# Design review: a minibinder against an SGNH/GDSL hydrolase

Target, an SGNH/GDSL hydrolase family protein from Burkholderiales: MLLAAKFALGPVLLRQGRAVRRTALRLPEPAGPRHGVAGGGEPRLRLLLVGDSSAAGVGLQHQSQALALPLANVLAQRLDGAVAWQLLAETGLDTRGAQALVGRSDVAAADVVVTVLGVNDVTSQQAARGFVAETARLWTQVRQRTGARWAVVCGLPPMELLTAMPQPLRWYLGRYASGLDAALRGWAGDEGLGFCSLHWAADPSLLAPDGFHPGAALYPLWAQRLADLIAGERARWAPP

Starting minibinder, 69 residues: DDDPDEAFNRLMRIFFGNDDAEEARRDFERFLRELEEHYPDLDYDELRRIYLPELEELFSDNGRFADVF

Predicted starting complex, target first:
Amino acid sequence: MLLAAKFALGPVLLRQGRAVRRTALRLPEPAGPRHGVAGGGEPRLRLLLVGDSSAAGVGLQHQSQALALPLANVLAQRLDGAVAWQLLAETGLDTRGAQALVGRSDVAAADVVVTVLGVNDVTSQQAARGFVAETARLWTQVRQRTGARWAVVCGLPPMELLTAMPQPLRWYLGRYASGLDAALRGWAGDEGLGFCSLHWAADPSLLAPDGFHPGAALYPLWAQRLADLIAGERARWAPP
Amino acid sequence: DDDPDEAFNRLMRIFFGNDDAEEARRDFERFLRELEEHYPDLDYDELRRIYLPELEELFSDNGRFADVF
């Protein structure tokens, strides 16, 4: 597409963005604990999840239906023991905002960190290099605070499927998200960290009623994929 | 940089990512000056005509798109 044609598209995207802001269905964060221990018996793993509204479980009734607690439960079963977990998440956080949240929070020791961020970096149009730089800063900060050995970085969802947004805005943000997702995946690979793609969630029926956030059926699938990655990495750690 | 997609994304960030209309106006003018170095043949009077009304909308609606979700 010629640059002049792109610039003619801009006002359409800006007007649609303002309309979405005025009309978006706003869902509350769920009730329930933001830390705990899943399972019992021998301590096997300590998790920290850091993220935005998707990690918080916006639109669900309880944390038991969201991401952190089901992930901890799956890992407790797979590792045959206790999994400690903590969730630091707020609606609206971009990656820099997540750094601020970690900075003002009590943070427990952890072995593995999971990050769920990027959608708000897309909607604020963070450049790919800036997004990776802020992600690297977050990982450094969290590793120092927790002693964690490893992280799994969740990718960006296929935003071209988010029905909360009209076309062509949805298409534009989808392409933007794909670019940030690729940069994030590349960085995670270079760092020897895990990457949990969300491209498998390319099904609008998995969305929350707001057409933007993950729906109830998505979270169990997501927890299983994260558990696969985490259990797989932990199995490679040297025996005590 | 002279990547058309990157230039367009920079422009959208000026509007989507700012919550201060005066700062957005300064960023827009700087963007046009830098863009002219790489694309001198574009109609910059037309670009101002298209985008300056959108800056006035920032004055009227003080939220960032990013704050929606």
């Amino acid at each position: 597409m010629l640059l002049a044609a792109k610039f003619a598209l801009g006002p359409v995207l800006l007007r649609q963005g303002r309309a979405v802001r005025r009309t978006a269905l706003r869902l509350p964060e769920p009730a329930g604990p933001r830390h705990g221990v899943a399972g019992g018996g021998e301590p096997r793993l300590r998790l920290l999840l850091v993220g935005d509204s998707s990690a918080a479980g916006v639109g669900l009734q309880h944390q038991s239906q969201a991401l952190a607690l089901p992930l901890a439960n799956v890992l407790a079963q797979r590792l045959d023991g206790a999994v400690a977990w903590q969730l630091l998440a707020e609606t609206g956080l971009d990656t820099r905002g997540a750094q601020a949240l970690v900075g003002r929070s009590d943070v427990a020791a952890a072995d593995v960190v999971v990050t769920v961020l990027g959608v708000n970096d897309v909607t604020s149009q963070q450049a790919a290099r800036g997004f990776v730089a802020e992600t690297a800063r977050l990982w450094t900060q969290v590793r120092q605070r927790t002693g964690a050995r490893w992280a799994v970085v969740c990718g960006l969802p296929p935003m071209e499927l988010l029905t909360a947004m009209p076309q062509p805005l949805r298409w534009y943000l989808g392409r933007y998200a794909s670019g940030l997702d690729a940069a994030l995946r590349g960085w995670a690979g270079d760092e020897g960290l895990g990457f949990c793609s969300l491209h498998w969630a390319a099904d609008p029926s998995l969305l929350a009623p707001d057409g933007f956030h993950p729906g109830a059926a998505l979270y169990p699938l997501w927890a299983q994929r994260l558990a696969d990655l985490i259990a797989g990495e932990r199995a490679r750690w040297a025996p005590p | 940089d002279d990547d058309p997609d990157e230039a367009f994304n920079r422009l959208m960030r000026i509007f989507f990512g700012n919550d201060d209309a005066e700062e957005a106006r300064r960023d827009f003018e700087r963007f046009l000056r830098e863009l002219e170095e790489h694309y001198p043949d574009l109609d910059y009077d037309e670009l101002r005509r298209i985008y300056l009304p959108e800056l006035e909308e920032l004055f009227s609606d003080n939220g960032r798109f990013a704050d929606v979700f």

The site ran along the target's N-terminal helix, from a hydrophobic stretch (L3, F7, P11, L13, L14) to a basic one (R15, R18, R21), and extended to target Q125 and Y172. The binder's helices covered the hydrophobic stretch, while its C-terminal loop reached target V20, T123 and F212.

None of these binders was made or tested; all structures and outcomes were computed.

## 1. L58D

Binder L58, in helix 3, had no consistent contact with the target. With L58D installed, the binder was predicted to be equivalent to the starting design, which remained the current lead.

The aspartate formed a salt bridge with target R18 and a backbone hydrogen bond to R21. The cost of removing water from the charged groups may have offset their attraction.

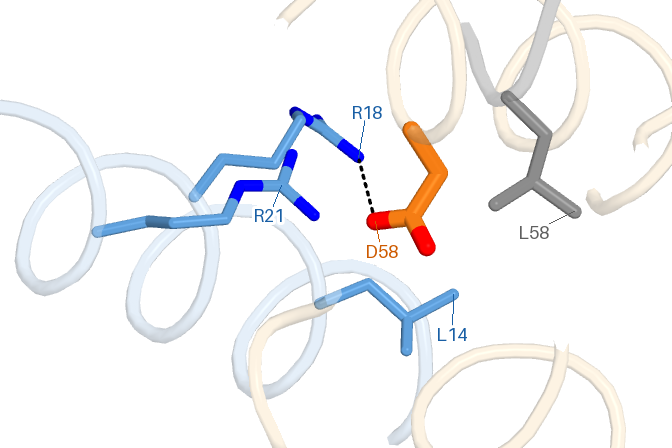
L58D, with the old side chain in gray, the new one in orange, and target L14, R18 and R21 in blue. Here and below, any dashes link polar atoms that lie close in one sampled model; a bond that most other predictions lack is treated as absent in the text.

## 2. F16W

Binder F16, in helix 1, rested against target L14 and Q125. In the model, F16W made the binder stickier toward the target, and the variant became the current lead.

Tryptophan kept both contacts and added target L13, L169 and Y172. Its larger ring probably filled more of the hydrophobic space between the target's helices.

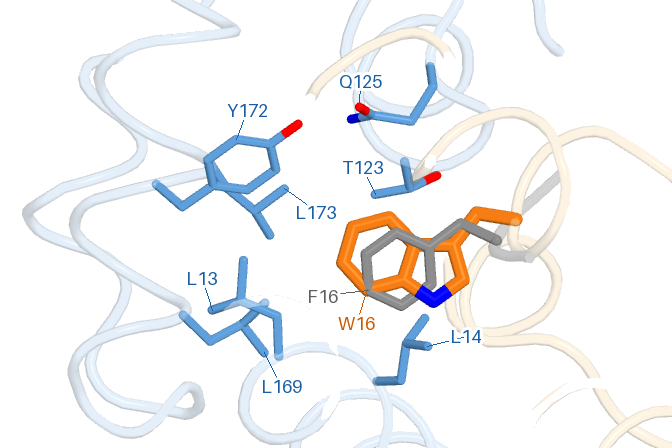
F16W among target L13, L14, Q125, L169 and Y172.

## 3. F65W

Binder F65, in the C-terminal loop, touched target G17, V20, T123, L169 and L173. With F65W, predicted binding ranked alongside that of the current lead, and the replacement was not kept.

The new ring reached target R21 and M165 but left L169, while binder A66 lost target S124. These gains and losses may have canceled out.

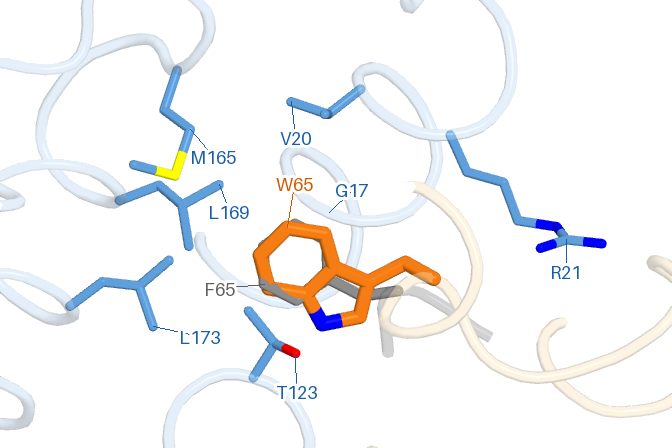
F65W with target G17, V20, R21, T123, M165, L169 and L173.

## 4. L58D

L58D was tried again, now with F16W present; the leucine still had no regular partner on the target. The modeled complex suggested that the replacement tightened binding, and it joined F16W in the current lead.

D58 lay against target R18 and formed a salt bridge with it. Binder E54 gained packing against target R15, while binder F69 lost its backbone hydrogen bond with target G92. An acid plausibly suited this arginine-rich surface, but the same bridge appeared in step 1, so it did not by itself explain the different outcome.

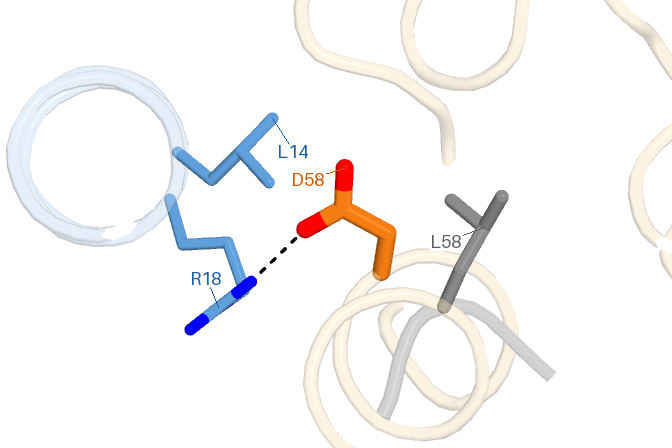
L58D beside target L14 and R18.

## 5. V68I

Binder V68, near the end of the loop, touched target R21. The V68I variant was predicted to bind as well as the current lead and was set aside.

Isoleucine added target V20, A24 and F212, plus a backbone hydrogen bond to R26. Binder F65 and F69 both lost target V20, however, suggesting that the loop had mostly redistributed its packing.

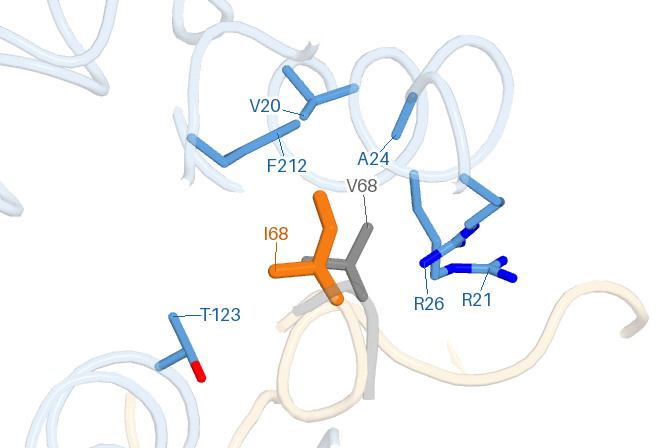
V68I with target V20, R21, A24, R26 and F212.

## 6. R13H

Binder R13, in helix 1, leaned on target Q125. The short version for R13H: no predicted change in binding, so arginine stayed.

Histidine kept that contact and hydrogen-bonded to the backbone of target S124 and Q125. Such bonds replace ones made to water, which may explain the lack of a net gain.

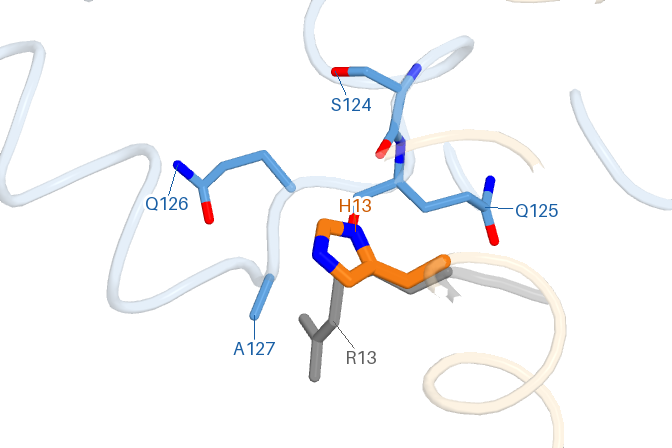
R13H near target S124, Q125, Q126 and A127.

## 7. L47M

Binder L47, in helix 3, was among the hydrophobic residues surrounding target F7. With L47M in place, computed binding matched the current lead, which was retained.

Methionine met the same ring, and either nonpolar side chain apparently covered it adequately.

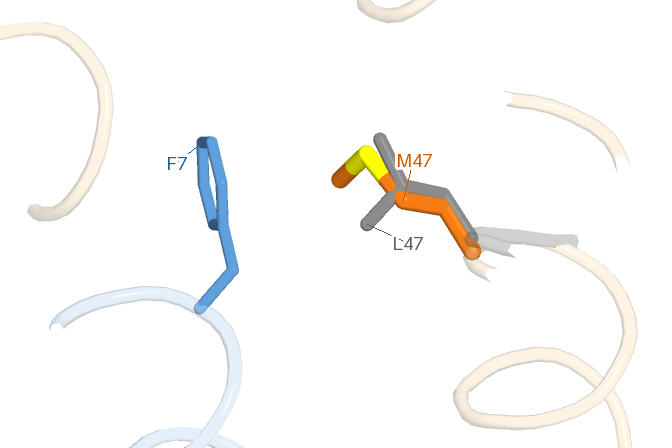
L47M next to target F7.

## 8. M12L

Binder M12, in helix 1, sat among target L13, L14, Q125 and Y172. In the model, M12L left the binder no more or less sticky, and it was not carried forward.

Leucine lost target L13 but held the others, probably preserving enough hydrophobic packing to stand in for methionine.

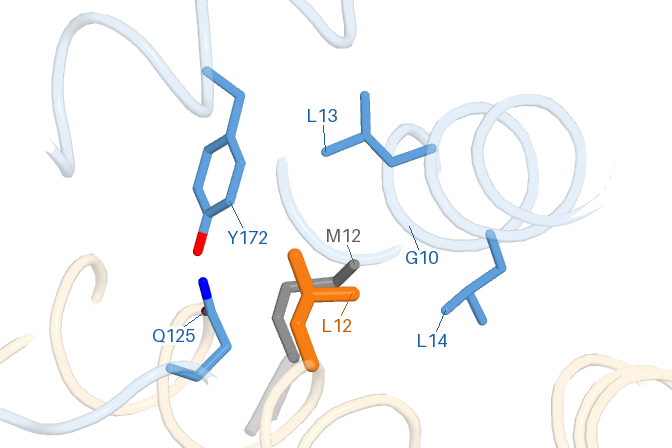
M12L among target G10, L13, L14, Q125 and Y172.

## 9. M12K

The same methionine, touching target L13, L14, Q125 and Y172, was next replaced by lysine. With M12K, predicted binding ranked far below that of the current lead, so M12 remained.

Lysine hydrogen-bonded to target Q125 and Y172 but left both leucines. Other losses included binder D5's salt bridge to target R175 and binder W16's contact with target Y172. Since leucine had been tolerated, the likely cause was placing a charge in a largely hydrophobic patch, at a cost the hydrogen bonds could not repay.

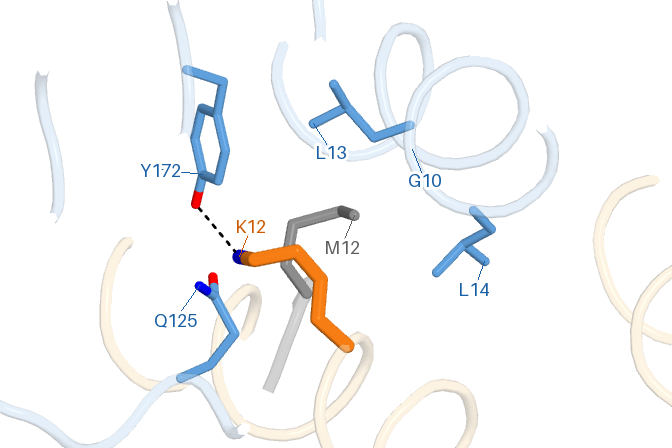
M12K among target G10, L13, L14, Q125 and Y172.

## 10. F65W

F65W returned, this time on F16W+L58D, where the phenylalanine touched target G17, V20, T123, L169 and L173. The modeled complex pointed to tighter binding, making F16W+L58D+F65W the current lead.

Tryptophan gave up target L169 and L173 and gained R21, which also formed a salt bridge with binder D58. Among other shifts in the loop, binder A66 met target G92, and binder D67's backbone hydrogen-bonded to target R26. W65 and D58 may have cooperated in holding target R21, an arrangement unavailable in step 3, when binder position 58 was leucine.

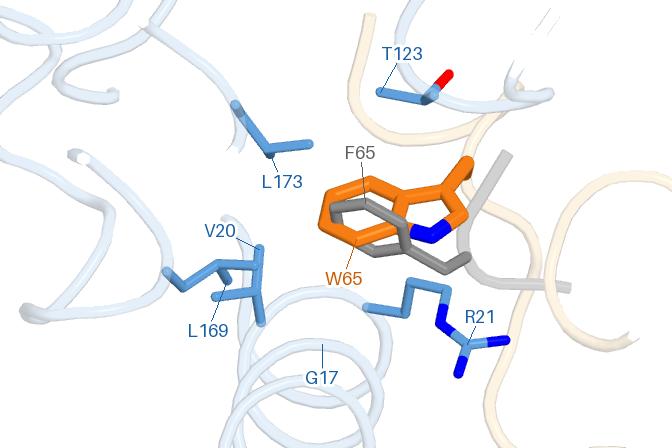
F65W with target G17, V20, R21, T123, L169 and L173.

## 11. D67R

Binder D67, in the loop, held target R26 through a backbone hydrogen bond. The D67R variant was predicted to be a worse binder than the current lead and was dropped.

Arginine lost that bond and only grazed target R26, while binder F69 lost target M159. Repulsion between the arginines may have displaced the loop, which would explain how a side-chain replacement broke a backbone contact.

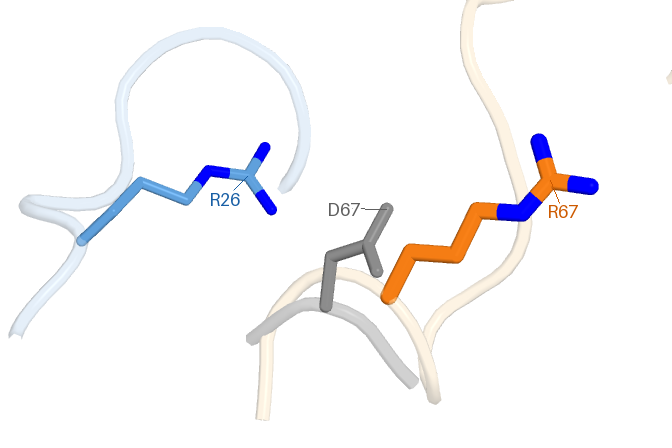
D67R beside target R26.

## 12. N9Q

Binder N9, in helix 1, hydrogen-bonded to target Y172 and touched Y176. In short, the prediction for N9Q was unchanged binding, and the current lead stood.

The longer amide kept target Y176, reached A127 and moved its hydrogen bond to the Q125 backbone. Binder W16 meanwhile lost target L169 and Y172, so the changes probably amounted to an even trade.

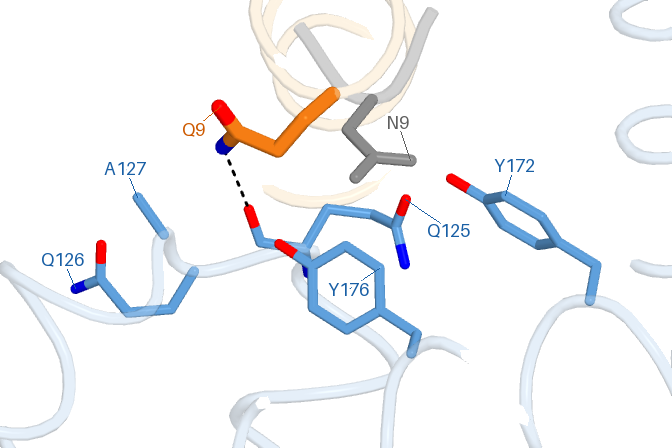
N9Q with target Q125, A127, Y172 and Y176.

## 13. R13H

Binder R13 now touched target Q125 and Q126, hydrogen-bonding to the latter. With R13H installed, the binder was expected to equal the current lead, and arginine was again kept.

As in step 6, histidine bonded to the backbone of target S124 and Q125, apparently just compensating for the loss of Q126.

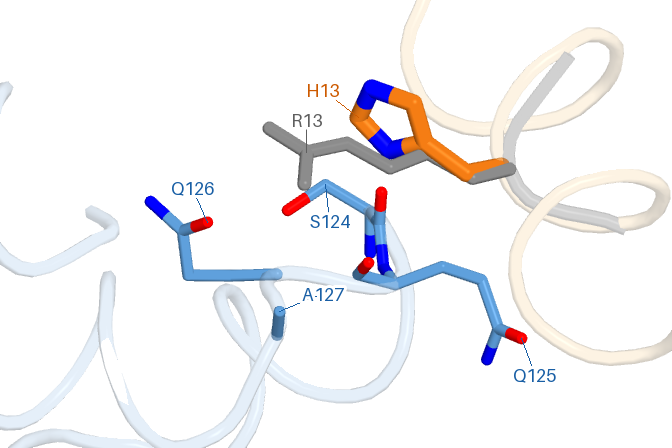
R13H near target S124, Q125, Q126 and A127.

## 14. G63I

Binder G63, in the loop, only brushed target R21. G63I made the modeled binder neither more nor less sticky and was not adopted.

Isoleucine lay against target R21 and made a backbone hydrogen bond to it. Binder R64 also came close to that arginine, and their repulsion may have erased any benefit.

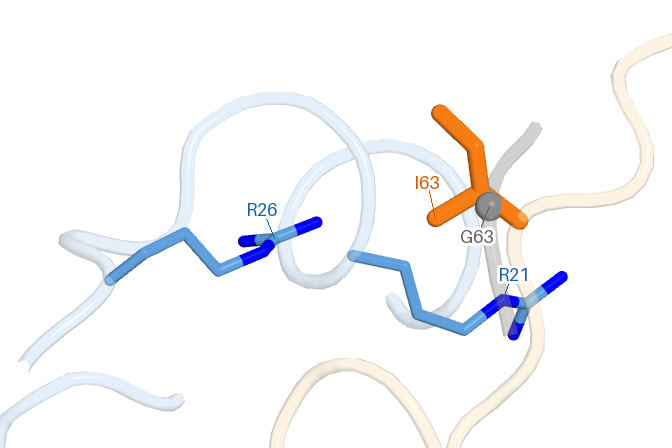
G63I with target R21 and R26.

## 15. D5S

Binder D5, early in helix 1, formed salt bridges with target K6 and R175. With D5S, predicted binding ranked level with the current lead, which was left unchanged.

Serine replaced both bridges with a hydrogen bond to target K6, suggesting that the charge at this position contributed little.

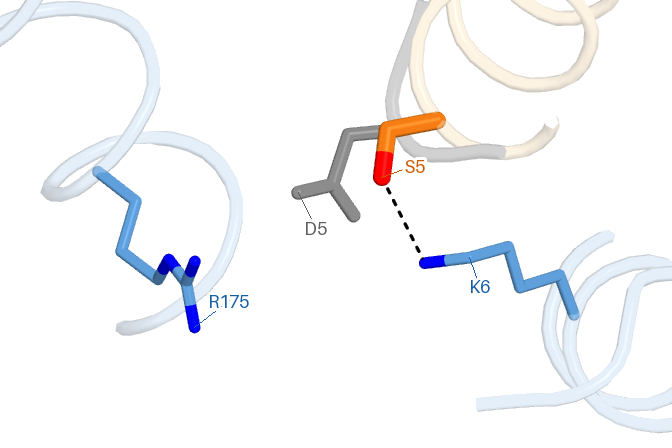
D5S near target K6 and R175.

## The final design

The best design was F16W+L58D+F65W. It was predicted to bind far better than the start, and its interface was modeled with confidence.

Final sequence: DDDPDEAFNRLMRIFWGNDDAEEARRDFERFLRELEEHYPDLDYDELRRIYLPELEEDFSDNGRWADVF

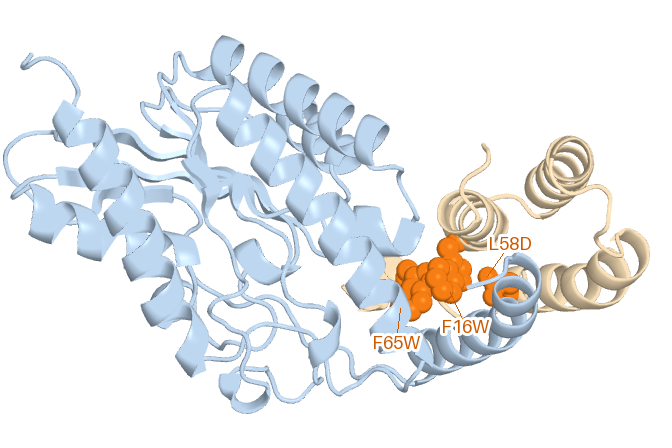
The whole final complex, with the target in pale blue, the binder in pale orange, and the side chains of F16W+L58D+F65W as orange spheres.

## What this target wants from a binder

The predictions favored a nonpolar face against the target's N-terminal helix. Binder F8, L11, F31, L35, L42, L47 and Y51 surrounded target F7, though only position 47 was varied, accepting methionine. Beside target L13 and L14, the models preferred tryptophan at binder position 16 and methionine or leucine at 12.

Toward target R18 and R21, they favored aspartate at binder position 58 together with tryptophan at 65. Both replacements were neutral at first and helped on a later background, so neutral results may merit a second try. Binder E54 supplied further salt bridges, and binder F69 tucked against target V119, M159, L162 and F212, but neither was varied.

The predictions argued against lysine at binder position 12 above all, and against arginine at 67, near target R26. Exchanging polar contacts at binder positions 5, 9 and 13, or adding bulk at 63 and 68, brought no predicted gain.